Substitutions in a nanobody directed at RsfS

A tryptophan on a β-strand of the ribosomal silencing factor RsfS marked the site studied here, among other aromatic, aliphatic and charged side chains. All structures and effects on binding were computed by a predictive model, and none was measured.

Target sequence: MGAHADSIALVKVAAQAASEKLAENMVALDVADRLGVTDAFLIVSGGSEPQVNAIVDEIQAKVLEEYSMRPVRREGFGMGRWVLLDYGDVVVHVQHQEDRVFYALERLWADCPVIELPEEAAGQNQ

Starting nanobody sequence: DVQLQASGGGSVQAGGSLRLSCVASQNISEFPILGWYRQVPGSQRERVALIMSRITDYAGSVEGRFTISRDNAKNSIYLQMNNLKPEDSAVYYCRALGPGDYWGQGTQVTVSS

Structure prediction before any mutation:
Amino acid sequence: MGAHADSIALVKVAAQAASEKLAENMVALDVADRLGVTDAFLIVSGGSEPQVNAIVDEIQAKVLEEYSMRPVRREGFGMGRWVLLDYGDVVVHVQHQEDRVFYALERLWADCPVIELPEEAAGQNQ
Amino acid sequence: DVQLQASGGGSVQAGGSLRLSCVASQNISEFPILGWYRQVPGSQRERVALIMSRITDYAGSVEGRFTISRDNAKNSIYLQMNNLKPEDSAVYYCRALGPGDYWGQGTQVTVSS
């Protein structure tokens, strides 16, 4: 049946927040049929530890602003290498670019459908 | 460095059960990804099960038969293996991935027909 519309909306808000901090290699996956307990993953990268932290902070700020939601769990917070934000139905991974290439997390769920992200999350063309 | 100590392997008849344990020397709550992998001689290690926050994910060949769990208070990761098949015979390794990439020493599982 796929991810719920609310989860897709949350993914898109998080992706837009990440884009505002110049996140790269953003992938969103519909994992609802595979995992059941969670609907969607968002995986994004930053080029430096401070940028990873800035992306994490912006995602949390925007999700709190739009939905009054805080993560139910956070892993790796503050270290700028690999941060997991668990919002229940949506899990966000923010990884340093070097770790993203080495582990390639999205390959573990390559059989899951991709959720299309807004063009503004992919940057703007003039 | 984190040390991971795997145990619980052994020999069992097809259809049987085993429970693997992996004890970490430090807090496993700091690792976004914990898991079990297995390897037969001549092959690469393959993923068996992962646990990530509250989320579990399994290789298709073991889904419905194996269950990964964690006990943060005991710094332990478990793999309950039910309805074992000869093709499950392998060395099983636990893994903790996060502020480092750590592997257990492995524990042998042998399933006879």
């Amino acid at each position: 049946m796929g991810a719920h519309a609310d989860s897709i909306a949350l993914v898109k808000v998080a992706a837009q927040a990440a884009s505002e901090k110049l996140a790269e290699n953003m992938v969103a996956l519909d994992v609802a049929d595979r995992l059941g307990v969670t609907d969607a993953f968002l995986i994004v990268s930053g080029g430096s530890e401070p940028q990873v932290n800035a992306i994490v902070d912006e995602i949390q700020a925007k999700v709190l602003e739009e939905y009054s939601m805080r993560p139910v769990r956070r892993e790796g917070f503050g270290m700028g290498r690999w941060v997991l934000l668990d919002y229940g139905d949506v899990v966000v991974h923010v990884q340093h670019q070097e770790d993203r290439v080495f582990y390639a997390l999205e390959r573990l769920w390559a059989d899951c459908p991709v959720i299309e992200l807004p063009e503004e999350a992919a940057g703007q063309n003039q | 460095d984190v040390q991971l100590q795997a145990s619980g392997g052994g020999s069992v008849q097809a259809g049987g059960s085993l429970r693997l344990s992996c004890v970490a020397s430090q807090n496993i709550s700091e690792f976004p990804i914990l898991g079990w992998y297995r390897q037969v001689p001549g092959s690469q290690r393959e993923r068996v099960a992962l646990i990530m926050s509250r989320i579990t994910d399994y290789a298709g060949s073991v889904e419905g038969r194996f269950t990964i769990s964690r006990d943060n208070a005991k710094n332990s990761i478990y793999l309950q293996m039910n309805n074992l098949k000869p093709e499950d015979s392998a060395v099983y390794y636990c893994r903790a991935l996060g502020p480092g990439d750590y592997w257990g020493q492995g524990t042998q599982v042998t399933v006879s027909s």

Numbering is sequential along each chain, with no antibody scheme applied. Substituted residues belong to the binder, and the residues they touch belong to the target. Each variant was built on and compared with the best design so far, called the baseline.

The first variant changed Asp57 to Tyr in CDR2, where the aspartate formed a salt bridge with target Arg34 and lay against Leu35 and Trp109. Incorporating it was predicted to leave affinity about the same, and it was not kept. Tyrosine touched only Trp109, so aromatic packing may have offset the lost charge pair.

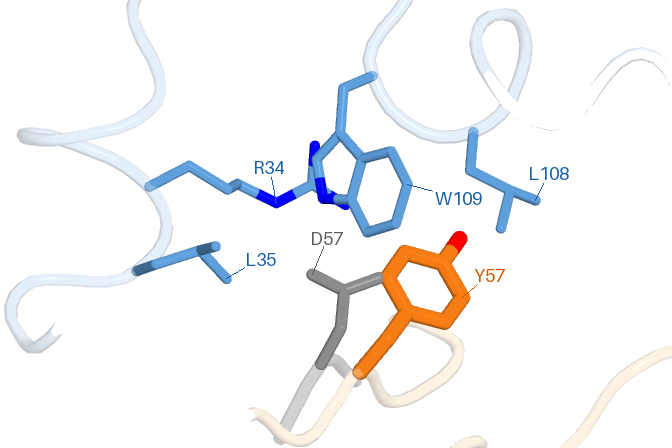
Asp57 to Tyr near target Arg34 and Trp109, with the old side chain gray, the new one orange and target residues blue. Throughout, dashed lines are the polar contacts of just the one model drawn; the text goes by what most predictions agree on, which may be fewer bonds.

The next paired Asp57 to Gly with Thr56 to Leu, replacing a threonine that only grazed target Leu35. Per the model, the pair probably lowered affinity greatly. No reliable binding mode emerged. Glycine offers neither charge nor packing, though its effect could not be separated from the leucine's.

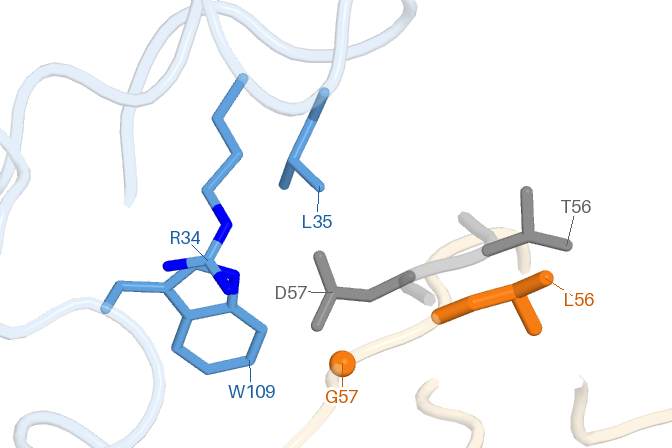
Asp57 to Gly and Thr56 to Leu, with target Arg34, Leu35 and Trp109.

Met52 to Gly removed a CDR2 side chain that nestled among target Phe41, Leu84, His93 and Trp109. Carrying it, the binder was expected to bind far worse than the baseline. The model could not place it with confidence, suggesting that the flexible, nonpolar methionine anchored the loop on this largely hydrophobic patch.

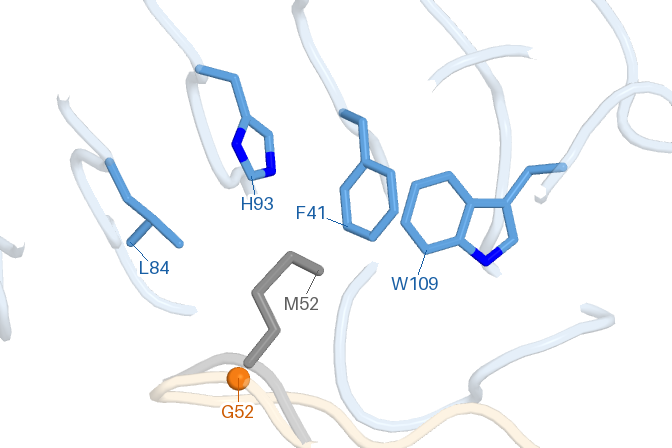
Met52 to Gly laid onto the baseline pose, with target Phe41, Leu84, His93 and Trp109.

In CDR3, Leu97 to Thr shortened a residue resting on target Trp82. The substitution made little difference to predicted affinity and was set aside. Threonine still touched Trp82 and also met Tyr103, so a smaller side chain apparently sufficed.

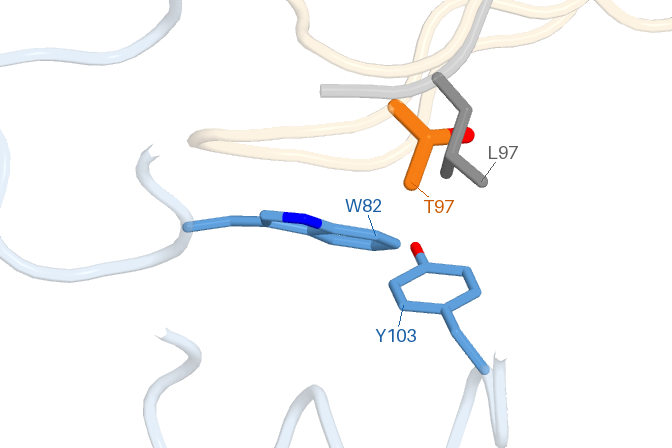
Leu97 to Thr, with target Trp82 and Tyr103.

Ser53 to His enlarged a CDR2 residue that touched target Leu84 and hydrogen-bonded to Asp86. Per the model, it probably boosted affinity, and this variant became the baseline. Histidine kept both contacts, reached Arg73 and hydrogen-bonded to Glu75, plausibly because its polar ring could span these charged strand residues. The pose also shifted, which may have contributed: binder Leu97 left Trp82, while framework Arg47 and the backbone of binder Gly98 gained hydrogen bonds to the target's Leu108 backbone and Tyr103, respectively.

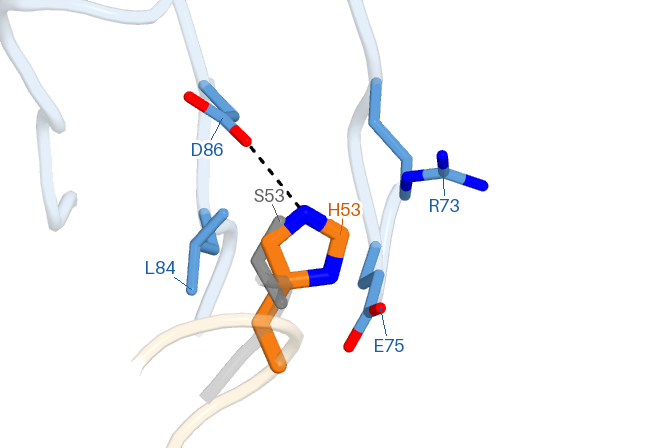
Ser53 to His, with target Arg73, Glu75, Leu84 and Asp86.

In CDR1, Pro32 to Gln replaced a ring that now lay against target Trp82. Carrying glutamine, the binder was predicted to bind worse than the baseline. The Trp82 contact survived, but a polar amide may have suited that aromatic surface less well.

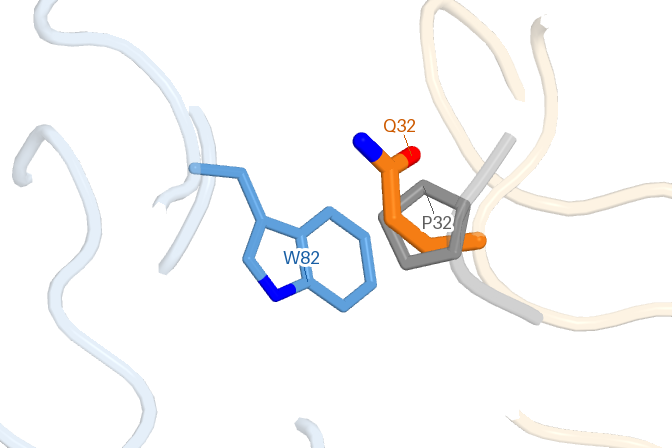
Pro32 to Gln, with target Trp82.

Thr56 to Ile returned to the position that brushed target Leu35. Incorporating it was computed to have little effect on affinity, and threonine stayed. Isoleucine hardly reached Leu35 either, so its added hydrophobicity probably went unused.

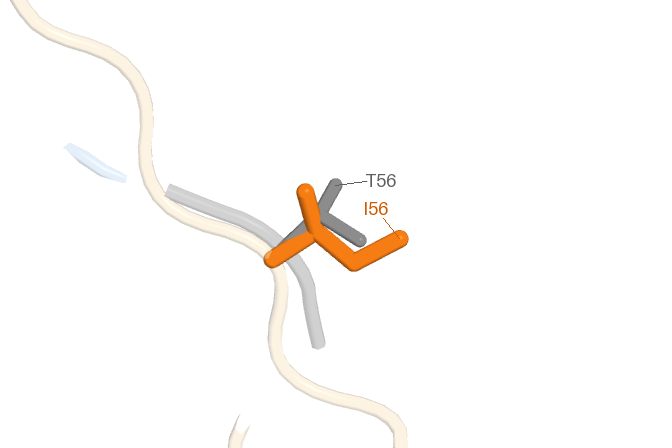
Thr56 to Ile, with no target residue close enough to draw.

Arg54 to Ile came with Gly98 to Asn. The CDR2 arginine had a salt bridge with target Asp86 and a hydrogen bond to the Gly88 backbone, while the glycine's backbone bonded to Tyr103. Per the model, the pair probably cut affinity sharply. No dependable pose was found. Isoleucine can make neither of arginine's polar links, but the asparagine may also have mattered.

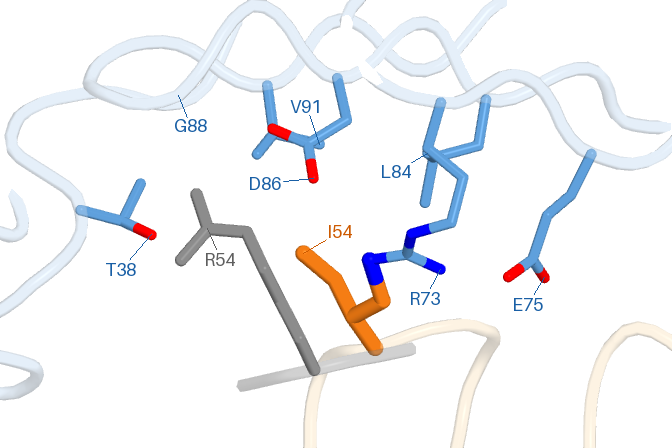
Arg54 to Ile, with target residues including Asp86 and Gly88.

Ser29 to Thr altered a CDR1 residue with no consistent target contact. With it, the binder was expected to bind much like the baseline, which stood. Threonine only skimmed Phe77, as fits a peripheral position.

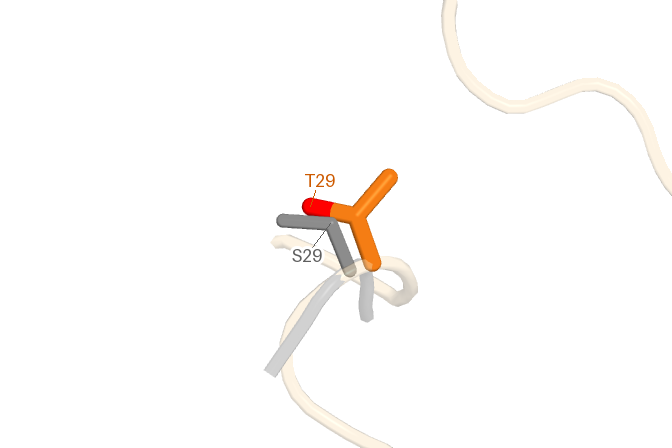
Ser29 to Thr, with no target residue near enough to show.

Gly98 to Met and Asp101 to Tyr changed two CDR3 residues that met target Tyr103 and Phe102, respectively. Incorporating both reduced predicted affinity. Methionine kept the backbone hydrogen bond and packed against Tyr103, as did binder Pro99, but the new tyrosine found no steady partner. Losing Phe102 may have outweighed those gains.

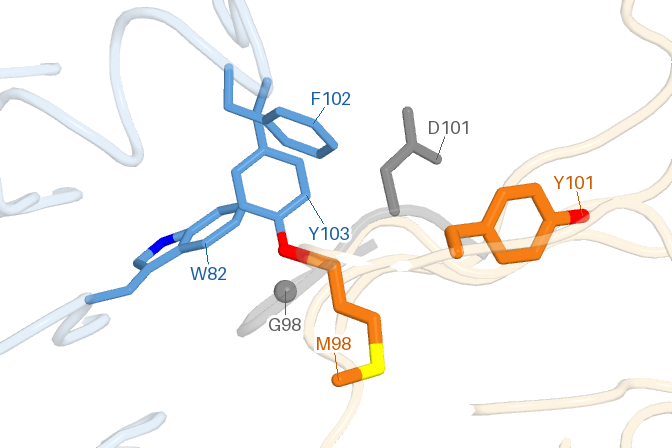
Gly98 to Met and Asp101 to Tyr, with target Trp82, Phe102 and Tyr103.

His53 to Val and Arg54 to Tyr replaced neighbors that together bonded to target Glu75, Asp86 and Gly88. Per the model, affinity probably fell steeply. The complex could not be modelled confidently. Valine cannot hydrogen-bond through its side chain and tyrosine lacks a positive charge, so either could have mismatched this acidic patch.

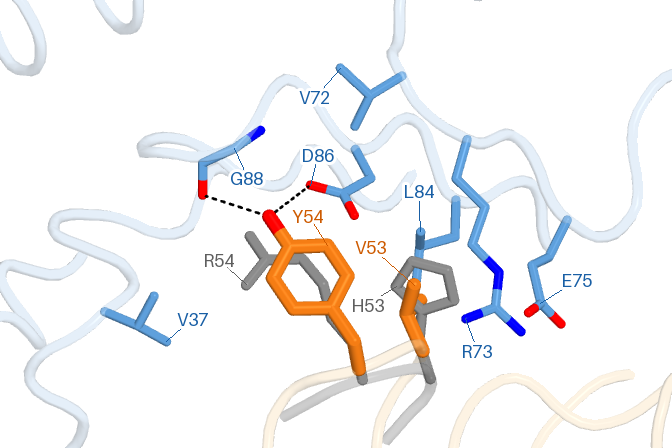
His53 to Val and Arg54 to Tyr, with target residues including Glu75, Asp86 and Gly88.

Asp57 to Asn neutralized the residue that paired with target Arg34 and touched Leu35. Carrying it, the binder was predicted to bind far worse than the baseline. No convincing pose remained. Asparagine keeps aspartate's shape, which implicated the charge. Tyrosine had been tolerated, perhaps because its ring supplied compensating packing or because that baseline sat differently.

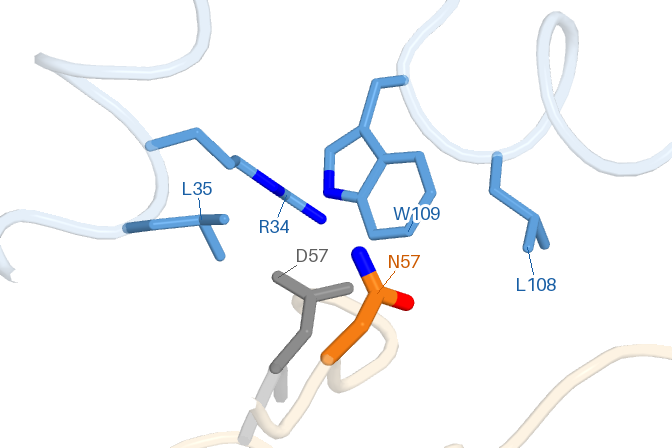
Asp57 to Asn, with target Arg34, Leu35, Leu108 and Trp109.

Glu30 to Asp and Pro32 to Ile were combined in CDR1, where the glutamate had no steady partner and the proline touched target Trp82. Incorporating them was predicted to boost affinity, and both entered the baseline. Asp30 remained out of contact, whereas Ile32 covered Gly76, Phe77 and Trp82, and binder Pro99 also reached Phe77. Binder His53 lost its Asp86 hydrogen bond and Glu75 packing, and Gly98 its bond to Tyr103. Broader nonpolar packing was a plausible cause of the gain, though neither substitution was tested alone.

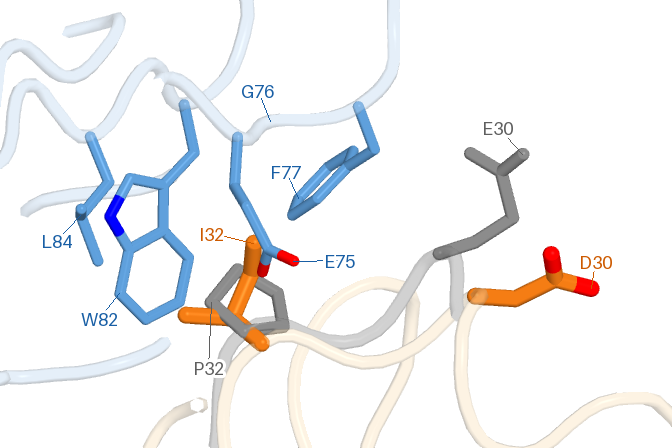
Glu30 to Asp and Pro32 to Ile, with target residues including Gly76, Phe77 and Trp82.

Ile55 to Met replaced a branched CDR2 side chain set against target Leu35, Val37 and Thr38. Per the model, it probably lowered affinity greatly. Methionine left Leu35 and extended to Phe41 and Val91, while binder Ile32 and Pro99 both lost Phe77. The longer chain may have displaced the binder at the expense of those distant contacts.

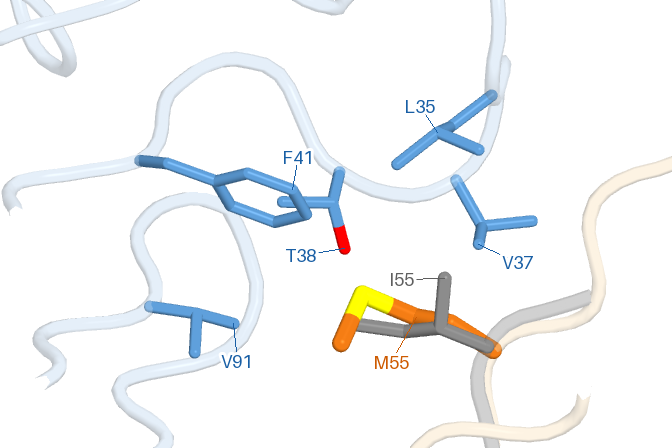
Ile55 to Met, with target Leu35, Val37, Thr38, Phe41 and Val91.

Ile32 to Pro accompanied Gly100 to Ser. The isoleucine spanned target Gly76, Phe77 and Trp82, and the CDR3 glycine's backbone bonded to Tyr103. Carrying both, the binder was expected to bind far worse than the baseline. Proline missed Gly76, serine made no lasting contact, and binder Met52 and Asp101 lost Leu84 and Phe102, respectively. Thinner packing, an altered CDR3 backbone or both could have been responsible.

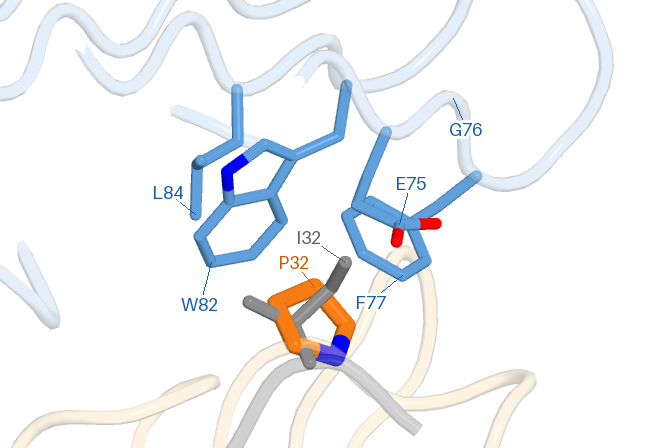
Ile32 to Pro, with target residues including Gly76, Phe77 and Trp82.

Pro99 to Ser changed the CDR3 residue lying on target Phe77. Incorporating it caused a large drop in predicted affinity. Serine scarcely touched the target's Arg81 and Asp99, and binder Ile32 came away from Gly76 and Phe77. Proline probably supplied both a nonpolar face and useful loop rigidity.

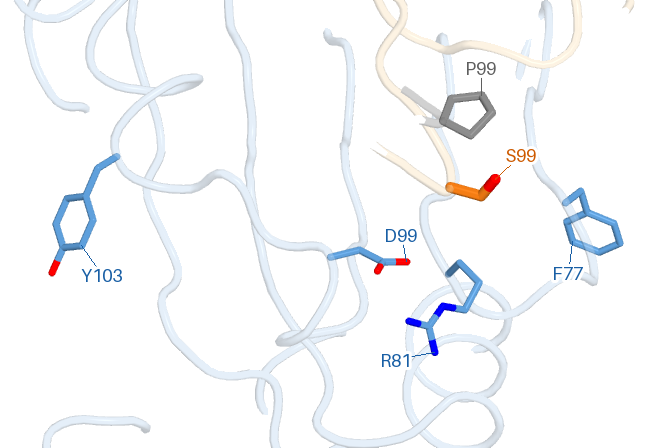
Pro99 to Ser, with target Phe77, Arg81, Asp99 and Tyr103.

Ile32 to Pro and His53 to Ser restored two starting residues, replacing the isoleucine on target Gly76, Phe77 and Trp82 and a histidine now resting on Arg73. Per the model, affinity probably fell a long way. Proline met Trp82 and Leu84, and serine bonded to Asp86, but Phe77 was uncovered and binder Arg47 lost its bond to Leu108. New contacts, including a salt bridge from binder Arg70 to target Glu75, apparently did not compensate. Asp30 was still present, so it could not sustain the improvement alone.

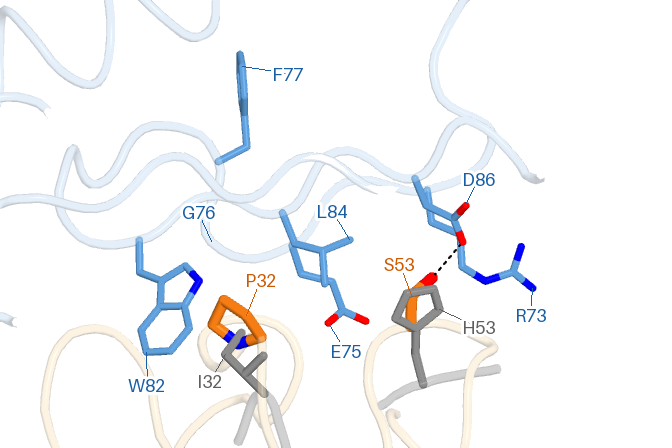
Ile32 to Pro and His53 to Ser, with target residues including Arg73, Phe77, Trp82 and Asp86.

The best design overall carried Glu30 to Asp, Pro32 to Ile and Ser53 to His. It was predicted to bind far better than the starting nanobody, with moderate confidence in the modelled interface.

Final sequence: DVQLQASGGGSVQAGGSLRLSCVASQNISDFIILGWYRQVPGSQRERVALIMHRITDYAGSVEGRFTISRDNAKNSIYLQMNNLKPEDSAVYYCRALGPGDYWGQGTQVTVSS

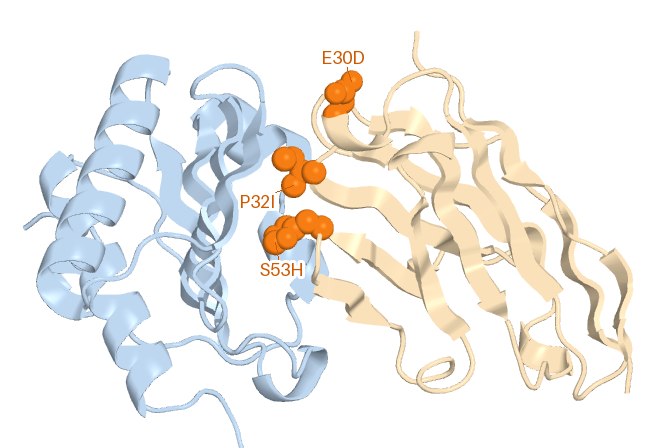
The final complex, with the target pale blue, the binder pale orange and side chains that differ from the start as orange spheres.

For this target, the predictions favored a nonpolar core in CDR2, with binder Met52 on target Phe41, Leu84 and His93, and branched Ile55 on Leu35, Val37 and Thr38. Around it they favored histidine at 53 beside target Arg73, an acid at 57 facing Arg34 and, on evidence from paired substitutions only, arginine at 54 facing Asp86. The target's Phe77 and Trp82 were best covered by nonpolar side chains, Ile32 and Pro99, with the CDR3 backbone against Tyr103. Binder positions 29, 56 and 97 tolerated modest changes. The predictions argued against stripping the side chain from 52, lengthening 55, swapping the acid at 57 for its amide, or placing polar residues at 32 and 99.